# Designing an antibody Fv against CbpM

The target is the chaperone modulatory protein CbpM from Hyphomicrobiales: MTPTTPPTSSPTSSPTSSPMSQQDFLVHSGIEVVTLEIWLDRQWILPDRTAGDPRFTAMDLARARLIRDLIRDFGVNDEGVGVILHLTDQLYDLRRALTALRDAQAAP

The starting antibody Fv is: VH: QVQLQQPGAELVKPGASVKLSCKASGYTLIEYNMNWVKQRPGQGLEWIGNVYLLILFANYNEKFKNKATLTVDTSSSTAYMQLSSLTSDDSAFYYCVRSSQNIFDYWGQGTLVTVSA VL: EIVMTQAAPSVPVTPGESVSISCRSSKSLLDDELGNVLNWFLQRPGQSPQLLIYRASNRASGVPDRFSGSGSETAFTLRTSRVEAEDVGVYYCMQSVGRKGTFGSGTKLELK

Here is the predicted structure of the unmutated complex.
Amino acid sequence: MTPTTPPTSSPTSSPTSSPMSQQDFLVHSGIEVVTLEIWLDRQWILPDRTAGDPRFTAMDLARARLIRDLIRDFGVNDEGVGVILHLTDQLYDLRRALTALRDAQAAP
Amino acid sequence: QVQLQQPGAELVKPGASVKLSCKASGYTLIEYNMNWVKQRPGQGLEWIGNVYLLILFANYNEKFKNKATLTVDTSSSTAYMQLSSLTSDDSAFYYCVRSSQNIFDYWGQGTLVTVSA
Amino acid sequence: EIVMTQAAPSVPVTPGESVSISCRSSKSLLDDELGNVLNWFLQRPGQSPQLLIYRASNRASGVPDRFSGSGSETAFTLRTSRVEAEDVGVYYCMQSVGRKGTFGSGTKLELK
Repeated sequence: MTPTTPPTSSPTSSPTSSPMSQQDFLVHSGIEVVTLEIWLDRQWILPDRTAGDPRFTAMDLARARLIRDLIRDFGVNDEGVGVILHLTDQLYDLRRALTALRDAQAAP
Repeated sequence: QVQLQQPGAELVKPGASVKLSCKASGYTLIEYNMNWVKQRPGQGLEWIGNVYLLILFANYNEKFKNKATLTVDTSSSTAYMQLSSLTSDDSAFYYCVRSSQNIFDYWGQGTLVTVSA
Repeated sequence: EIVMTQAAPSVPVTPGESVSISCRSSKSLLDDELGNVLNWFLQRPGQSPQLLIYRASNRASGVPDRFSGSGSETAFTLRTSRVEAEDVGVYYCMQSVGRKGTFGSGTKLELK
């Protein structure tokens, strides 16, 4: 009954809306629901829950794809993924701060 | 929709360096990796390396790690490959190719590099 | 290092016939989550390569359904039914398990 039929949608497709529902997130990320539950529990993915149901952004999608790449392409263990994600978040924040500083210096 | 724009040709002298560009548009850059592929005229394809865009980490085929340097300027959505110490063996088409989760779904049109004295 | 072998350098075909192109890998391409990490590309004369099949058996967007892929682990086949003139070109298989990609040497599809 549970054939391993390839999914009809491409796992490289861009989402049609952002933020997206959990179902849309699973389709675009190509991960299984059990995997997402684990990553949410580990706080590797942190969706917006202020409206109750989780809502995912394009950054969350990129993050999910990175996690898979780290595990599969680089052989990173779970502890390493957590460290890398933390450092990546710090890098992203610093890049945003740098961009804001440059924009303030170039302000008309 | 999705576009990877590369200049058509570069004529360069032996011993020089060249920096090839690949301007991406029509998609969210950080969701994908950018790859580079070499093809000598009339011959097969060789993977050079990629950049994992969210972490800006370049990963190289050992054959090319002393020849190619891969970078990305996220503010201009442009990936670059610099080829150094050019010889006639470097005369080829060079393609940029986006990928995600090992699926290589969009190719640039390629830049023909001709190394000629 | 994973070696990709396409034993036939060319395959002559008559328009309207079916053809199969083989690709073998020196190691299994089967991934626990992704399945068989094997891409097929067509490079038409004077063009860049185009993705036809990903993960061994999935057609890429916009690819006609006369193209299909099959196989698992180390042996893979691309099949095209009712060959058309636009199908002429060089077919490459590619693996990208881990951090390195490797292409097969290519199989040229030629009209008789």

The site combines a loop around target P11 and T12 with a helical surface, where hydrophobic A62, L66 and F74 sit among charged R65, R68, D69, R72 and D73. Antibody residues are labelled heavy or light and numbered sequentially along each chain; unlabelled residues are the target's.

Every structure and binding effect here is computed, not measured. Each variant is built on and compared with the baseline, the best design so far.

## The D73 and F74 patch

Heavy F57H decreases predicted affinity. The phenylalanine rests against F74, whereas the histidine variant has no reliably modelled pose. A smaller, more polar ring may suit this hydrophobic partner less well.

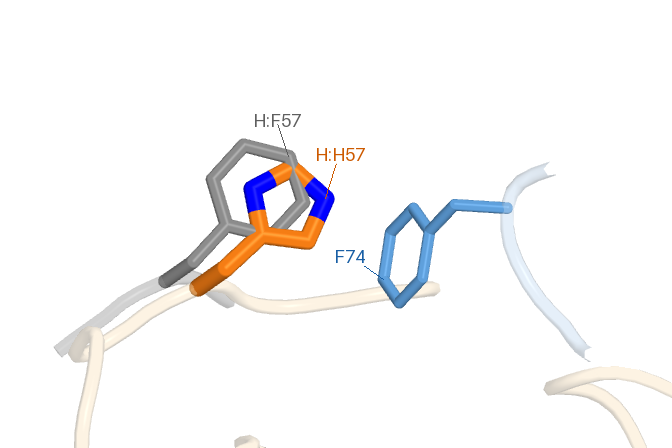
Heavy F57H beside target F74, with the old side chain gray, the new one orange and target residues blue. Throughout, dashed lines are the polar contacts of just the one model drawn; the discussion ignores those that don't recur across predictions.

With heavy N102K, predicted affinity increases. This CDR-H3 position trades a hydrogen bond to R72 for a salt bridge with D73, and light D32 gains a salt bridge with R72, although heavy Y52 loses its hydrogen bond to D73. Lysine's reach and positive charge probably suit the aspartate. This variant becomes the baseline.

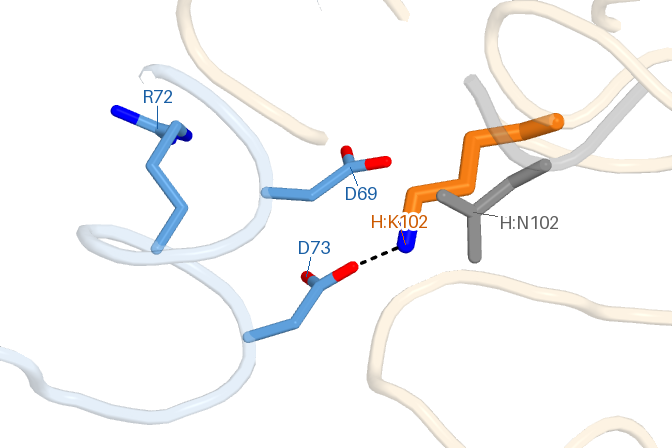
Heavy N102K with target D69, R72 and D73.

Pairing heavy F57H with heavy S100V leaves predicted affinity about the same. Histidine keeps the F74 contact, while valine exchanges serine's hydrogen bond to R65 for packing against T12 and R65. The replacements could be offsetting each other or both be neutral here. Neither is kept.

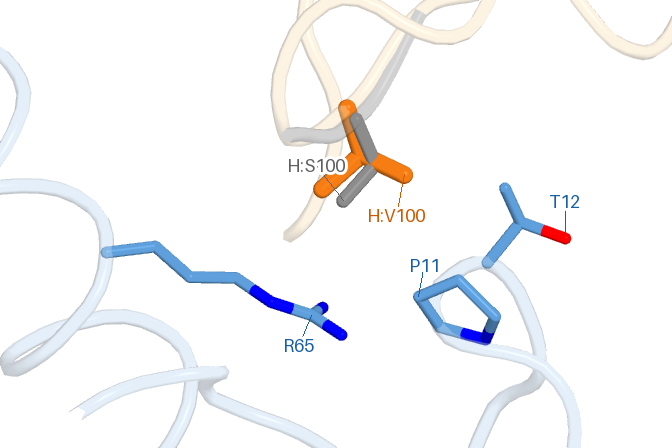
Heavy S100V with target P11, T12 and R65.

Predicted affinity decreases with heavy Y52F in CDR-H2. Both rings lie against D69 and F74, and the tyrosine has no hydrogen bond to the target in this baseline, so its own contacts do not explain the result. The cost may be indirect, since heavy Q101 loses its contacts with S29 and R65.

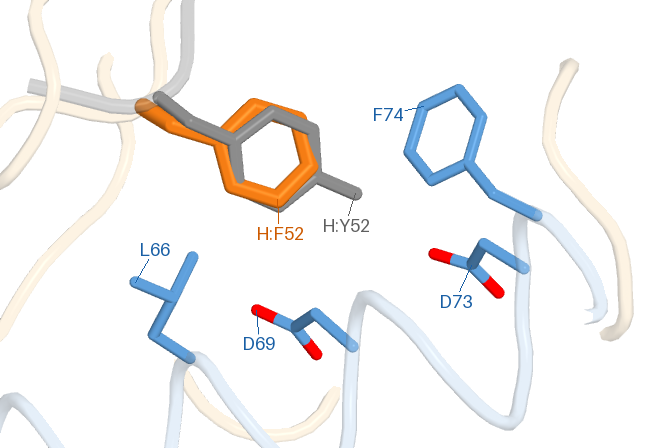
Heavy Y52F with target L66, D69, D73 and F74.

Heavy K102V together with light R99K also decreases predicted affinity. Valine gives up the D73 salt bridge without finding another stable contact, and the pose shifts. In CDR-L3, light K99 keeps the arginine's contact with F74 and adds D73. The missing salt bridge is the likelier cause, though the pair cannot prove it.

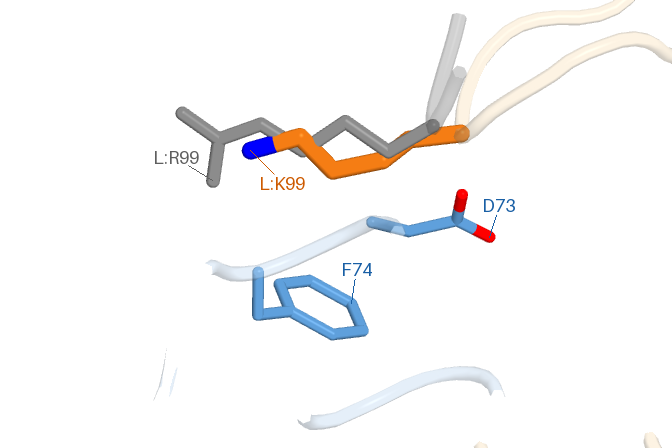
Light R99K with target D73 and F74.

## The helical face around R65 and its flanks

Combining heavy L53P with light G101A increases predicted affinity. The leucine only grazes Y92, whereas the proline's backbone hydrogen-bonds to R95. Heavy I30 now meets Y92, and heavy Y52 gains packing on L66 and a hydrogen bond to D69. Light 101 has no lasting target contact as either residue. Proline may reshape CDR-H2 helpfully, but neither replacement is tested alone. Both enter the baseline.

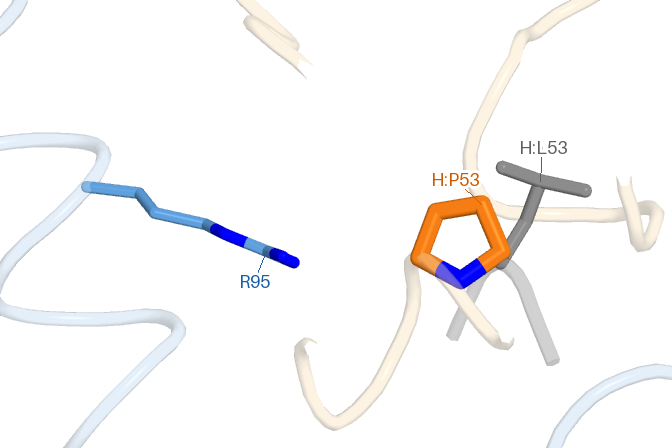
Heavy L53P with target R95.

Heavy E31R plus light R99P brings a large decrease in predicted affinity. Glutamate's packing on A58 and A62 and arginine's on D73 and F74 give way to a pose too uncertain to interpret. A positive charge near R65 and a proline constraining CDR-L3 are both plausible liabilities.

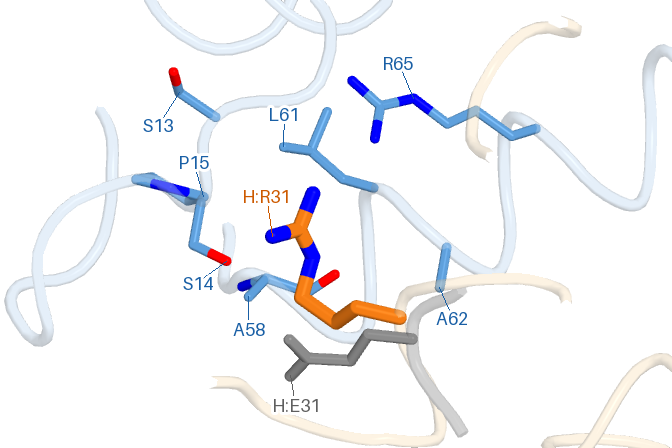
Heavy E31R, overlaid on the baseline pose, with target S13, S14, P15, A58, L61, A62 and R65.

After heavy Q101D, predicted affinity is essentially unchanged. Glutamine hydrogen-bonds to the P11 backbone and lies against R65; aspartate keeps the R65 packing and forms salt bridges with R65 and R68. The lost hydrogen bond and the cost of stripping water from charged groups may cancel that gain. The baseline stays.

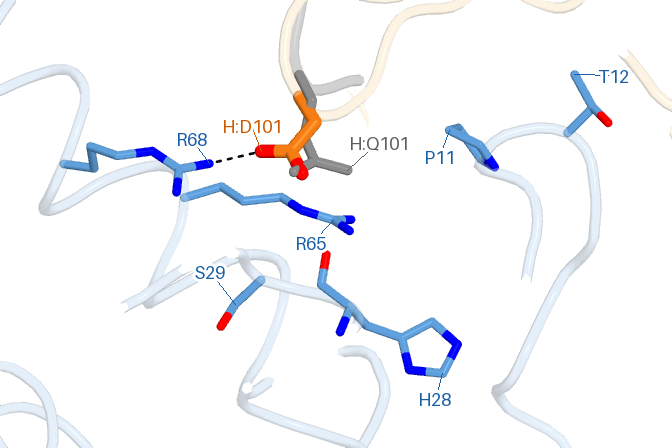
Heavy Q101D with target P11, T12, H28, S29, R65 and R68.

Heavy F57H, tried alone on this newer baseline, decreases predicted affinity again. Histidine still touches F74, but heavy Y52 loses its hydrogen bond to D69. Two unfavorable solo results suggest that phenylalanine is the better partner for F74.

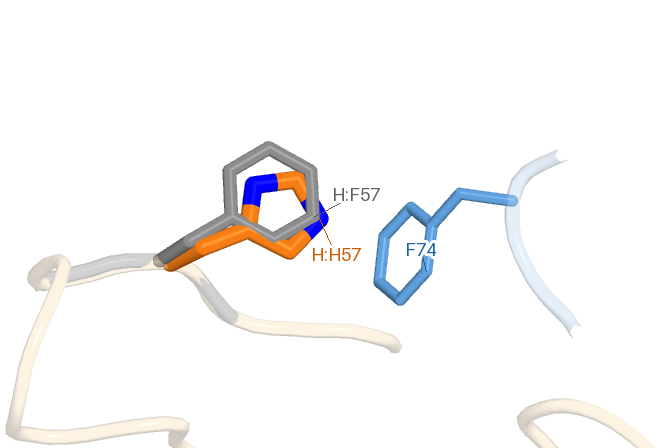
Heavy F57H on the newer baseline, beside target F74.

Heavy L54E likewise decreases predicted affinity. Leucine nestles against A62, L66 and T88. Glutamate retains only A62 of these, adding a backbone hydrogen bond to Y92, while heavy P53 loses its bond to R95. A carboxylate is probably a poor fit for this largely nonpolar patch.

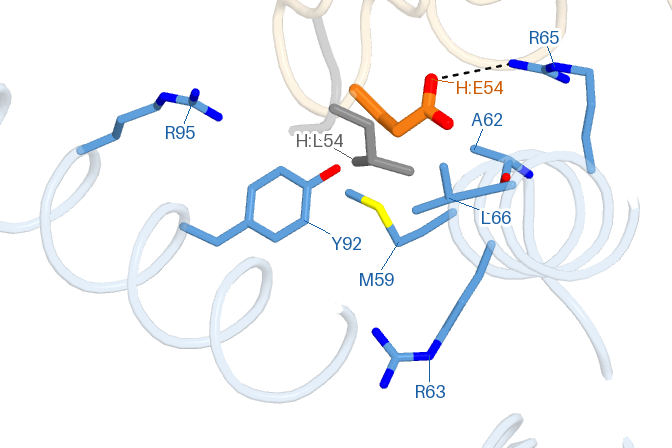
Heavy L54E with target M59, A62, R63, R65, L66, Y92 and R95.

## CDR-H3 and its neighbors

Predicted affinity decreases sharply when heavy Q101E is combined with heavy I103P. The pose shifts, and position 101 leaves P11 and R65 for H28. Proline loses isoleucine's packing on P11 and T12, and the salt bridge from heavy K102 to D73 disappears. Since aspartate is tolerated at 101, a proline-distorted loop is the stronger suspect, though glutamate's extra length could also matter.

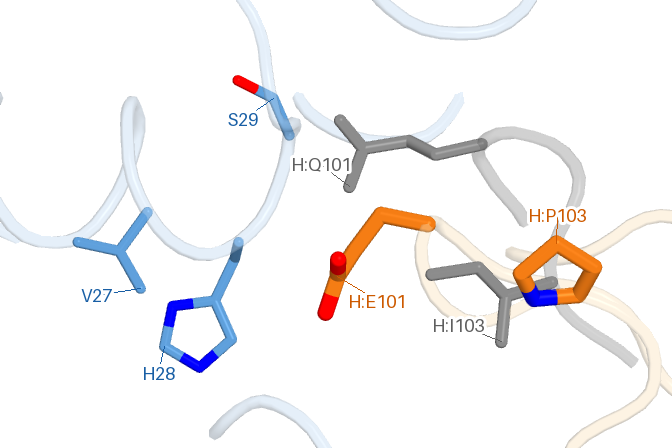
Heavy Q101E and I103P, with the old binder overlaid on the new pose, beside target V27, H28 and S29.

Heavy F57W with heavy S100N gives another large decrease in predicted affinity. Tryptophan still contacts F74, and asparagine keeps serine's hydrogen bond to R65 while adding packing there. The losses lie elsewhere: heavy I30, P53 and L54 let go of Y92, R95 and T88, respectively. Either larger side chain might be nudging the antibody off that edge.

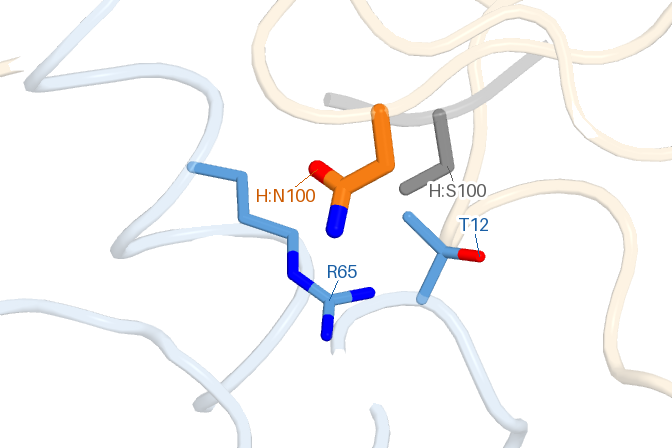
Heavy S100N with target T12 and R65.

For heavy K102N with light R99V, predicted affinity decreases steeply. The D73 salt bridge and the light-chain packing on D73 and F74 both vanish. The antibody adopts a different pose, with asparagine brushing D93 and valine against A97. The starting design holds the original site with heavy N102, so losing both long basic side chains may be what dislodges it.

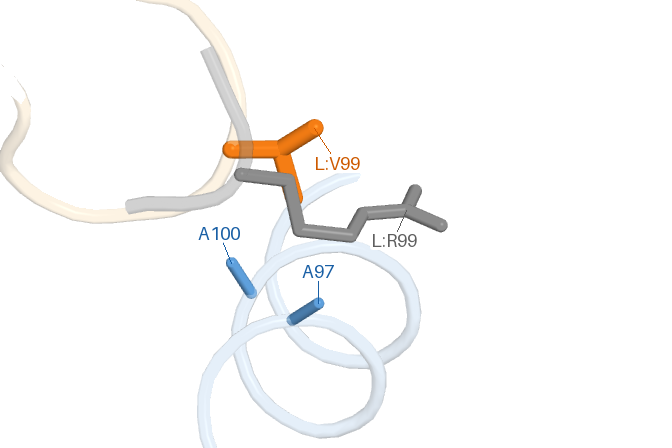
Light R99V, with the old binder overlaid on the new pose, beside target A97 and A100.

## CDR-H1 and CDR-H2 around A62

Heavy E31D produces a large decrease in predicted affinity despite keeping the charge. Glutamate packs against A58 and A62, while the shorter aspartate makes only a backbone hydrogen bond to R65. Heavy I30 also loses Y92, and heavy Y52 loses L66. Side-chain length appears to help seat this CDR-H1 position.

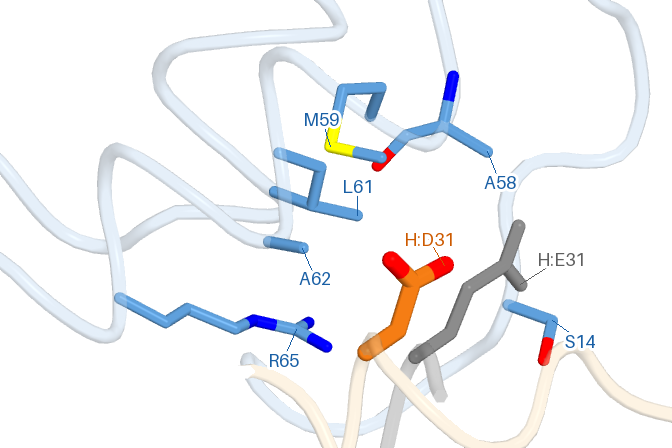
Heavy E31D with target S14, A58, M59, L61, A62 and R65.

With heavy P53R and light R99K, predicted affinity increases. In place of proline's backbone bond to R95, arginine stretches along A62, R65 and L66 and forms a salt bridge with D69, despite the nearby positive charge of R65. Heavy Y52 switches its hydrogen bond from D69 to D73. Light K99 preserves the packing on D73 and F74, so heavy R53 is the likelier contributor, though it is not tested alone. Both replacements are kept.

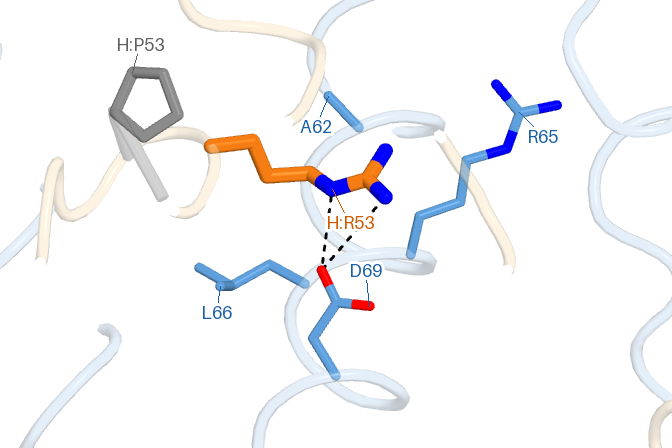
Heavy P53R, with the old binder overlaid on the new pose, beside target A62, R65, L66 and D69.

## What CbpM wants from a binder

That last variant is the best overall, with a confidently modelled interface and much higher predicted affinity than the start. It carries heavy L53R, heavy N102K, light R99K and light G101A.

Its sequence is: VH: QVQLQQPGAELVKPGASVKLSCKASGYTLIEYNMNWVKQRPGQGLEWIGNVYRLILFANYNEKFKNKATLTVDTSSSTAYMQLSSLTSDDSAFYYCVRSSQKIFDYWGQGTLVTVSA VL: EIVMTQAAPSVPVTPGESVSISCRSSKSLLDDELGNVLNWFLQRPGQSPQLLIYRASNRASGVPDRFSGSGSETAFTLRTSRVEAEDVGVYYCMQSVGKKATFGSGTKLELK

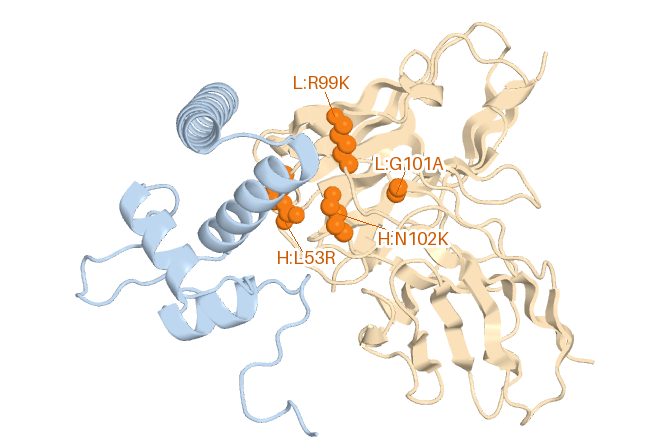
The final complex, with the target pale blue, the antibody pale orange and side chains that differ from the start as orange spheres.

The predictions favor long basic side chains facing the target's aspartates: heavy K102 for D73 and probably heavy R53 for D69. Around F74, they favor heavy Y52 and F57, with lysine or arginine at light 99. The surface around A62 suits hydrophobic heavy L54 and the reach of heavy E31, while heavy I103 covers P11 and T12. Heavy 101 accepts glutamine or aspartate, with no predicted gain from the extra salt bridges.

The predictions argue against shortening heavy E31, making heavy 54 acidic, removing the heavy Y52 hydroxyl or putting histidine at heavy 57. Evidence from paired replacements also cautions against arginine at heavy 31, added bulk at heavy 57 and 100 together, proline at heavy 103 or light 99, and giving up the basic side chains around D73.